Side-chain changes in a nanobody directed at a PqqD family protein

A tyrosine, with its broad aromatic ring, lies on a short strand of the target, a bacterial PqqD family protein. Together with the neighbouring helices, this strand forms the site addressed by a 123-residue nanobody. All structures and binding effects described here are model predictions, and experiments might show otherwise.

Target sequence: MRILKLSDNVSLKQYQEKYMLFDNLNGNIYKLNRLSYEILLLCDGKSTDEDIINNIINNFAVSTEKAAKDFDDIINTLLDKHYVLNII

Starting nanobody sequence: QVQLVESGGGLVQAGGSLRLSCAASGRTFSIKVMGWFRQAPGKERESVAAISRSGFMTHYADSVKGRFTISRDNSKNTVYLQMNSLKPEDTAVYYCAASRGYGFVRESYYDYWGQGTQVTVSS

Predicted complex (target, then binder):
């Protein structure tokens, strides 16, 4: 079980259908898909992996199987880059 | 072991387009990020674009933003670089690279490299 929080060192930005993550420390700018952007908005330092997945499935017209698979790739990538933190 | 094979390079006039392909084979399940690098004569090799395994996250060099698009086809284990509005300054050998880690930009993050494909943009 993980409790996920967006790092204070990154910023999220949406402009129309473009979703971006800014690394405030090194200036890198990454383009995100909508699913990953929505997942990051749910990383509030209070929600578990399961809470976030269930929210995405309920509110984001994707299959349970695809959501879980994409969630793993998204979260493991962002944890490794320290853009998302596990606070426990 | 992973092998990467680039294709699609060639000669094109300025303003034209090219699509590069990179087919990955071998133990590809371990690959987390794939990217394109380029090296012009007399210059250091530089990052062009990178894409995560699911495609959810991409990075582009400032010099190519809005003109180049990286994408992937997981059914073919292939990554593409669509290059539009080509300029003579885009002339370089383009390399496909793959990483077992989650880094996008630095050359040192990448474990496997293709042989390179020449792109030449004439004025």
């Amino acid at each position: 079980m993980r409790i996920l929080k967006l790092s204070d060192n990154v910023s999220l930005k949406q402009y129309q259908e473009k979703y971006m993550l800014f690394d405030n420390l090194n200036g890198n700018i990454y383009k995100l898909n909508r699913l990953s952007y929505e997942i990051l908005l749910l990383c509030d330092g209070k929600s578990t992996d399961e809470d976030i997945i269930n929210n995405i499935i309920n509110n984001f017209a994707v299959s349970t199987e695809k959501a879980a698979k994409d969630f793993d790739d998204i979260i493991n990538t962002l944890l490794d880059k320290h853009y998302v933190l596990n606070i426990i | 072991q992973v092998q990467l094979v680039e294709s699609g390079g060639g000669l094109v006039q300025a303003g034209g387009s090219l699509r590069l392909s990179c087919a990955a084979s071998g133990r590809t399940f371990s690959i987390k990020v794939m990217g394109w690098f380029r090296q012009a004569p007399g210059k250091e090799r530089e990052s062009v674009a990178a894409i995560s395994r699911s495609g959810f996250m991409t990075h582009y060099a400032d010099s190519v933003k809005g003109r180049f698009t990286i994408s992937r086809d997981n059914s073919k284990n292939t990554v593409y670089l669509q290059m539009n509005s080509l300029k003579p300054e885009d002339t370089a050998v383009y390399y496909c690279a793959a990483s077992r880690g989650y880094g996008f930009v630095r050359e040192s993050y990448y474990d496997y490299w293709g042989q390179g494909t020449q792109v030449t943009v004439s004025s």

Residues are numbered sequentially along each chain, not by an antibody scheme. At the outset, the binder's CDR2 loop lies against the target's strand, around Tyr30 and Lys31, and against the helix running through Asp73 to Lys81. CDR3 adds Tyr102 on that helix and Phe104 on the target's Tyr30. Each round makes one change to the parent sequence, meaning the best design so far.

Round 1. According to the prediction, leucine in place of Ile31 makes the binder better at holding the target. Neither side chain makes steady contact with the target from this CDR1 position, so the contacts do not explain the gain. Moving the side-chain branch away from the backbone may affect how the loop settles. Leu31 joins the parent sequence.

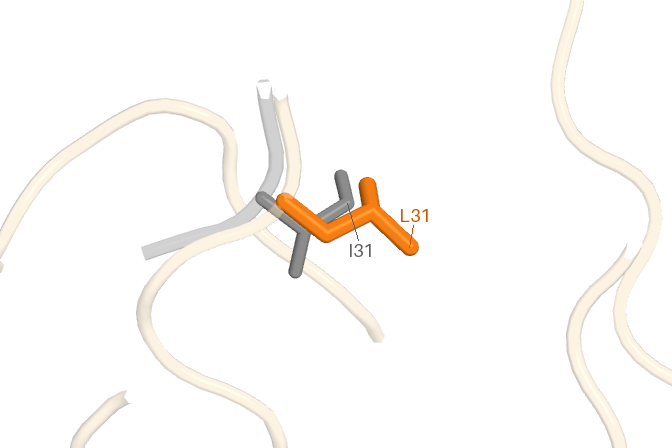
Leucine (orange) in place of Ile31 (gray), with no target residue close enough to be drawn in the blue used for the target in close-ups. Each close-up shows one of several predicted models, with close polar atoms joined by dashes; the text follows the consensus of the predictions, so the two can differ.

Round 2. The effect of methionine in place of Phe104 on predicted binding is negative. Both residues reach from CDR3 to the target's Tyr30 and Lys81, so the partners are unchanged. A flexible chain probably covers the tyrosine ring and the lysine's hydrocarbon stem less well than a flat, rigid ring does. Phe104 stays.

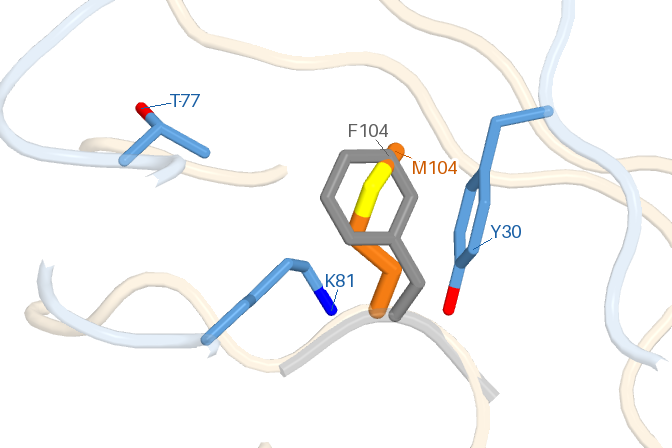
Methionine in place of Phe104, with the target's Tyr30, Thr77 and Lys81.

Round 3. Consider glutamate in place of Thr58, which tends to improve binding in the model. The backbone of this CDR2 residue hydrogen-bonds to the backbone of the target's Lys31. Glutamate keeps that bond and also lays its longer side chain against the lysine. The added contact plausibly accounts for the gain, and the opposite charges may help, although no salt bridge is seen. Glu58 is carried forward.

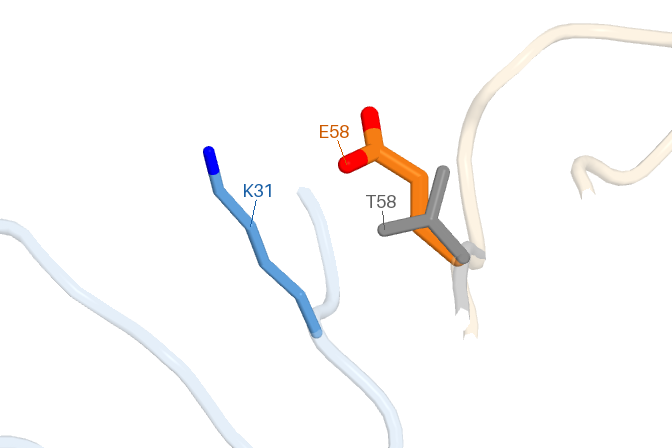
Glutamate in place of Thr58, with the target's Lys31.

Round 4. Relative to the parent sequence, leucine in place of Phe104 makes the nanobody a poorer predicted binder. Like methionine, leucine still meets the target's Tyr30 and Lys81. Two nonpolar replacements have now fallen short, which suggests that the size or flatness of the ring matters as well as its hydrophobicity. The change is dropped.

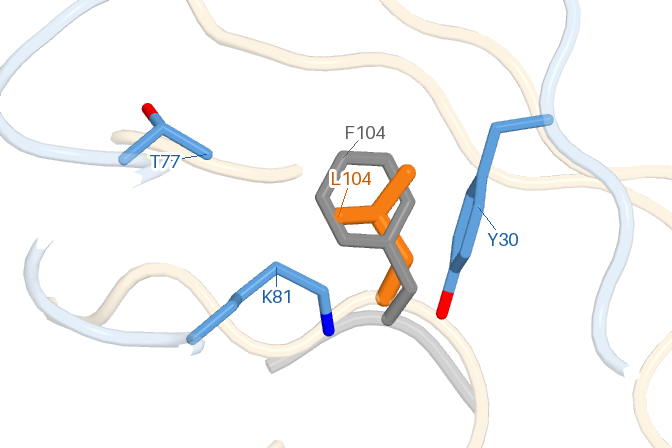
Leucine in place of Phe104, with the target's Tyr30, Thr77 and Lys81.

Round 5. Histidine in place of Phe56 greatly reduces computed affinity for the target. The phenylalanine, in CDR2, nestles among the target's Leu32, Ser36, Asp73, Ile74, Thr77 and Leu78, while its backbone bonds to that of Asn33. Histidine keeps this bond and adds hydrogen bonds to Ser36 and Thr77, but packs only against Ser36 and Ile74. The binder's Ser54 also loses its backbone hydrogen bond to Asp73. New polar bonds apparently cannot repay the lost contact with the pocket's leucines, and Phe56 is retained.

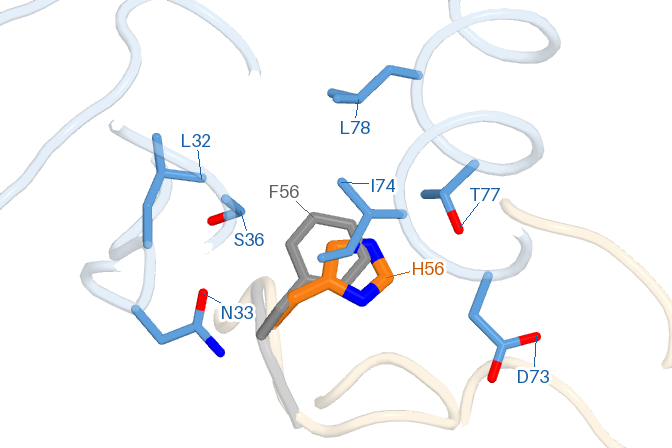
Histidine in place of Phe56, with the target's Leu32, Asn33, Ser36, Asp73, Ile74, Thr77 and Leu78.

Round 6. The binder bearing asparagine in place of Tyr102 is expected to engage the target more tightly than the parent sequence does. Tyrosine rests on the target's Asn76, Thr77 and Asp80 without hydrogen bonding to them. Asparagine packs against Thr77 and Lys81, hydrogen-bonds to Asp80, and bonds to Lys81 through its backbone. A small amide seems to suit this polar stretch of helix, enough to offset some losses at the target's Asp73: the binder's Ser54 and Phe56 stop packing there, and Ser54 gives up its backbone bond while keeping its side-chain bond. Asn102 enters the parent sequence.

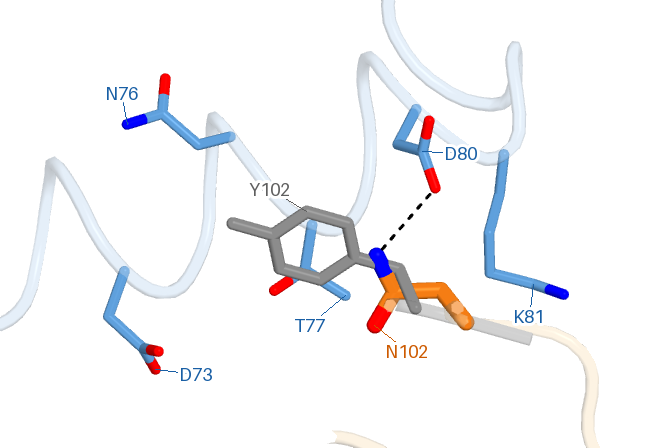
Asparagine in place of Tyr102, with the target's Asp73, Asn76, Thr77, Asp80 and Lys81.

Round 7. According to the prediction, phenylalanine in place of Glu58 makes the binder far worse at holding the target. Glutamate supplies a backbone bond and a side-chain contact to the target's Lys31, whereas the variant cannot be placed reliably on the target at all. A bulky, uncharged ring may fit poorly beside the lysine, but there are no dependable contacts to confirm this. Glu58 stays.

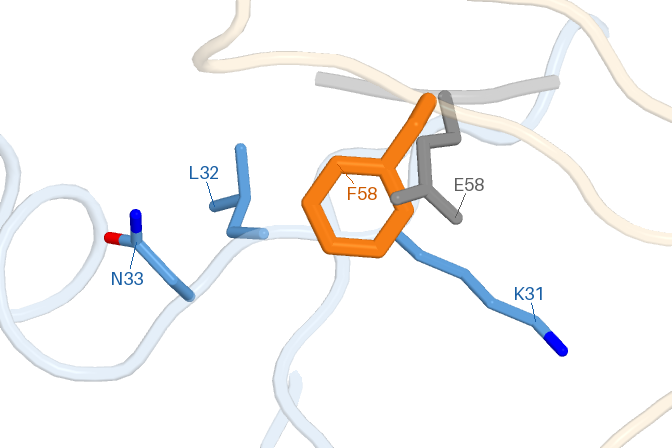
Phenylalanine in place of Glu58, with the target's Lys31, Leu32 and Asn33.

Round 8. The effect of arginine in place of Phe56 on modelled binding is strongly negative. Again the position of the binder becomes uncertain, so no new contacts can be assigned. Burying a charge among the target's Leu32, Ile74 and Leu78 would be costly, which is a likely explanation. The parent sequence is unchanged.

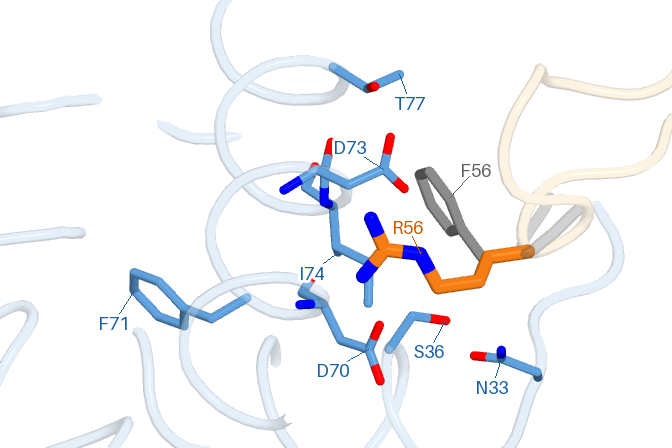
Arginine in place of Phe56, laid onto the earlier design's pose, with target residues including Asn33, Ser36, Asp73, Ile74 and Thr77.

Round 9. Consider phenylalanine in place of Ser54, which tends to worsen predicted binding. The serine, in CDR2, hydrogen-bonds to the target's Asp73, whereas the ring can only lean against it. The binder's Phe56 also loses touch with the target's Leu32. The larger residue seems both to forfeit a polar bond and to disturb the neighbouring pocket, and it is not kept.

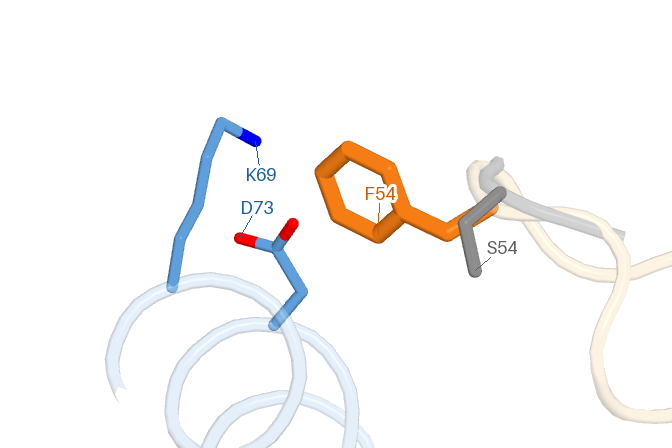
Phenylalanine in place of Ser54, with the target's Lys69 and Asp73.

Round 10. Relative to the parent sequence, threonine in place of Glu58 makes the nanobody a poorer binder in the model. This change reverses round 3, now with Asn102 present. The backbone bond to the target's Lys31 survives, but the side-chain contact disappears. The agreement between the two rounds supports the value of that contact, and Glu58 remains.

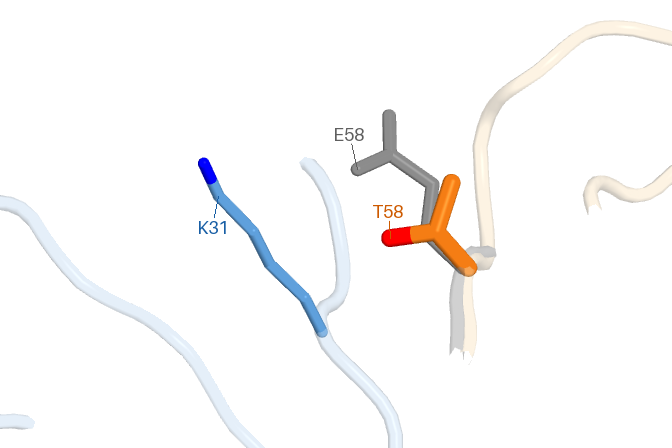
Threonine in place of Glu58, with the target's Lys31.

Round 11. Histidine in place of Phe56, tried this time alongside Asn102, reduces predicted affinity, though less severely than in round 5. Histidine keeps the backbone bond to the target's Asn33, packs against Asp73 and Ile74, and hydrogen-bonds to Thr77 and the backbone of Asp73. It again misses Leu32 and Leu78, and the binder's Met57 loses a contact it has acquired with the target's Tyr83. Polar bonds once more appear a poor exchange for nonpolar packing, so Phe56 stays.

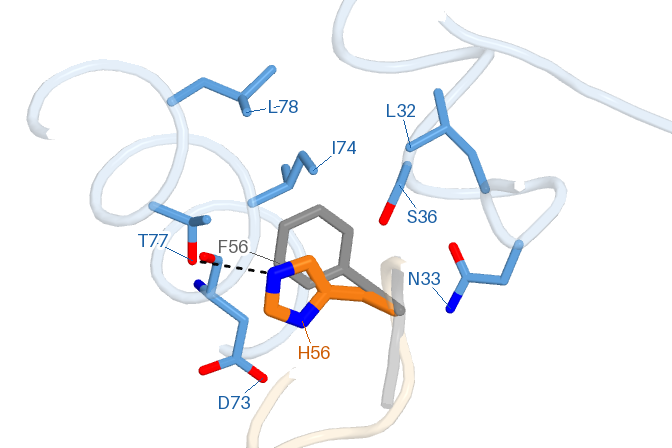
Histidine in place of Phe56, with the target's Leu32, Asn33, Ser36, Asp73, Ile74, Thr77 and Leu78.

Round 12. The binder bearing aspartate in place of Met57 is predicted to engage the target far less tightly than the parent sequence does. Methionine extends from CDR2 across the target's Tyr30, Leu32, Leu78, Lys81 and Tyr83, a largely nonpolar surface. The variant yields no trustworthy arrangement of the complex. A short, charged side chain presumably cannot cover this surface and is costly to strip of water. Met57 is retained.

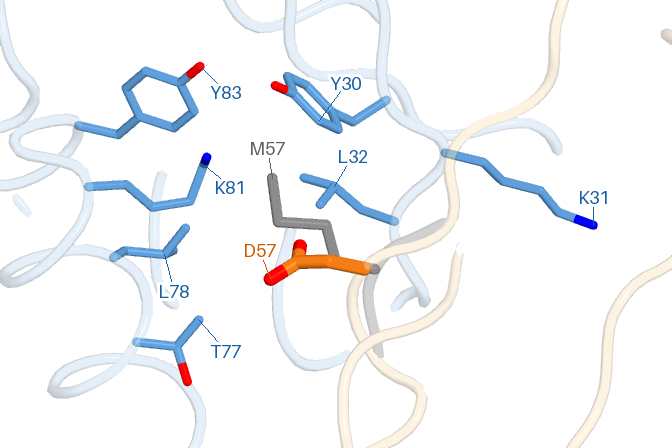
Aspartate in place of Met57, laid onto the earlier design's pose, with target residues including Tyr30, Leu32, Leu78, Lys81 and Tyr83.

Round 13. According to the prediction, leucine in place of Phe56 makes the binder much worse at holding the target. Leucine touches only the target's Asp70 and Ile74, and the backbone bond to Asn33 is gone. The binder's Ser54 now merely rests against the target's Asp73 instead of hydrogen bonding to it. Nonpolar character alone seems insufficient, since the pocket appears to need the reach and shape of the phenyl ring. The change is discarded.

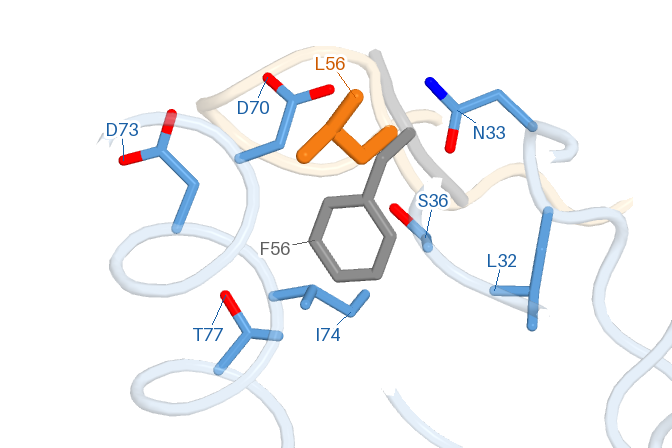
Leucine in place of Phe56, with target residues including Leu32, Asn33, Asp70, Asp73 and Ile74.

Round 14. The effect of tyrosine in place of Phe56 on computed binding is strongly negative. Tyrosine keeps the backbone bond to the target's Asn33, packs against Ile74 and Thr77, and hydrogen-bonds to Thr77. However, it loses Leu32, Ser36 and Leu78, and the binder's Phe104 parts from the target's Lys81. A single added hydroxyl appears to stop the ring from seating fully. Phe56 stays.

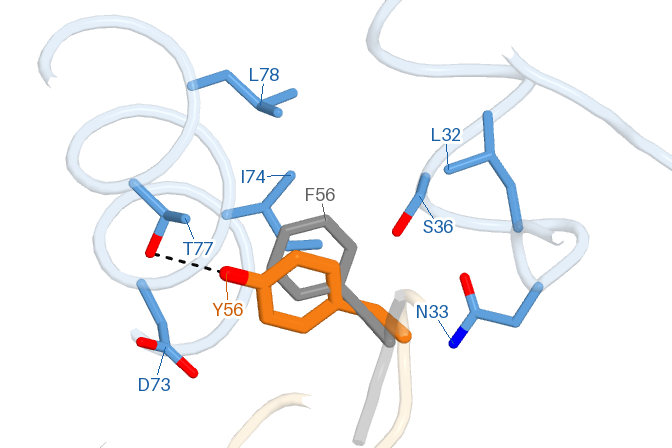
Tyrosine in place of Phe56, with the target's Leu32, Asn33, Ser36, Asp73, Ile74, Thr77 and Leu78.

Round 15. Consider threonine in place of Phe104, which tends to worsen modelled binding by a wide margin. Threonine touches the target's Tyr30 and hydrogen-bonds to it, but no longer reaches Lys81, and the binder's Met57 loses the target's Tyr83. With methionine and leucine, this result suggests that a broad nonpolar face is worth more here than a hydrogen bond. Phe104 is kept.

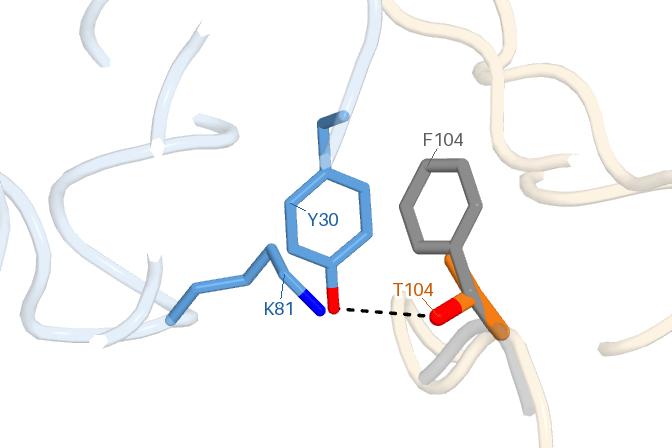
Threonine in place of Phe104, with the target's Tyr30 and Lys81.

Round 16. Relative to the parent sequence, aspartate in place of Glu58 makes the nanobody a far poorer predicted binder. The binder shifts on the target, and residue 58 loses all steady contact, including its backbone bond to Lys31. The binder's Met57 also leaves the target's Tyr83. Aspartate has the same charge as glutamate but is one methylene shorter, so charge alone does not explain the preference. Length probably matters, as may aspartate's low propensity for strand-like conformations. Glu58 remains.

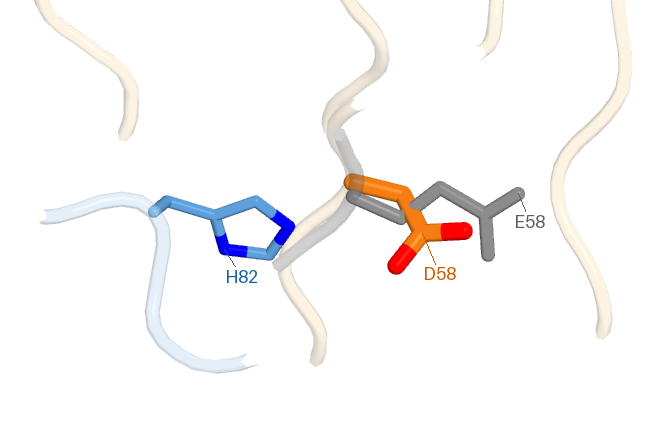
Aspartate in place of Glu58, with the old binder laid onto the new pose and the target's His82 drawn.

Round 17. Arginine in place of Ser54 reduces predicted affinity for the target. Despite its positive charge, arginine only packs against the target's Asp73, and the serine's hydrogen bond is lost. The binder's Phe56 gains contact with Asp73 but loses Leu32, the same loss seen in round 9. Both large replacements thus seem to unsettle the ring in its pocket. Ser54 stays.

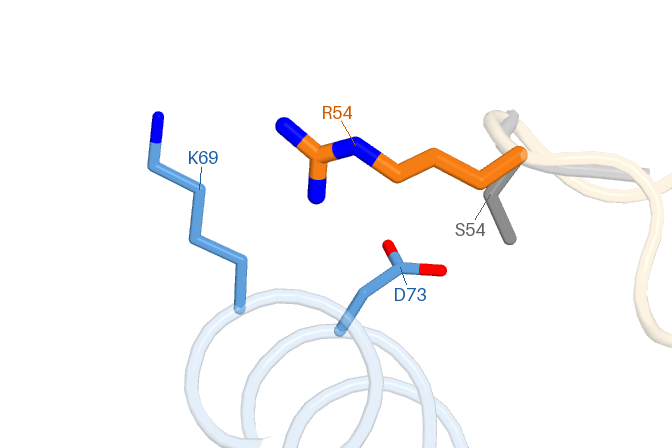
Arginine in place of Ser54, with the target's Lys69 and Asp73.

The best design overall is the parent sequence established in round 6, which differs from the start by Leu31, Glu58 and Asn102. It is predicted to bind far better than the starting nanobody, and its interface is modelled with confidence.

Final nanobody sequence: QVQLVESGGGLVQAGGSLRLSCAASGRTFSLKVMGWFRQAPGKERESVAAISRSGFMEHYADSVKGRFTISRDNSKNTVYLQMNSLKPEDTAVYYCAASRGNGFVRESYYDYWGQGTQVTVSS

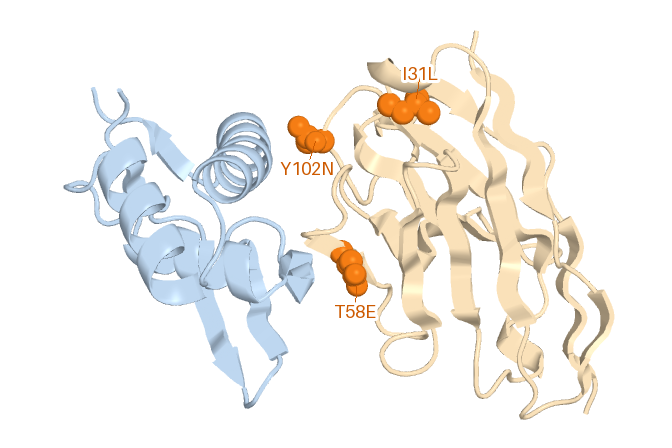
The whole final complex, with the target in pale blue, the binder in pale orange and the side chains that differ from the start as orange spheres.

For this target, the predictions favor a nonpolar core supplied mainly by CDR2. Binder position 56 calls for phenylalanine, filling the pocket formed by the target's Leu32, Ser36, Ile74, Thr77 and Leu78 while its backbone bonds to Asn33. Position 57 is well served by a long nonpolar side chain spanning the target's Tyr30, Leu32, Leu78, Lys81 and Tyr83, though methionine is compared only with aspartate. Position 104 prefers a phenyl ring against the target's Tyr30 and Lys81. The binder's His59 also touches Tyr30 but is untested.

Around this core, the predictions favor polar residues of the appropriate length: serine at 54 for the target's Asp73, glutamate at 58 along Lys31, and asparagine at 102 for Asp80 and Lys81. Leucine is preferred to isoleucine at binder position 31, for reasons the contacts do not reveal. The changes to avoid are polar, charged or smaller residues in the core, bulky residues at 54, and shorter or aromatic residues at 58. In these models, a new hydrogen bond accompanies a gain on the polar edge of the site, but never makes up for lost packing at its centre.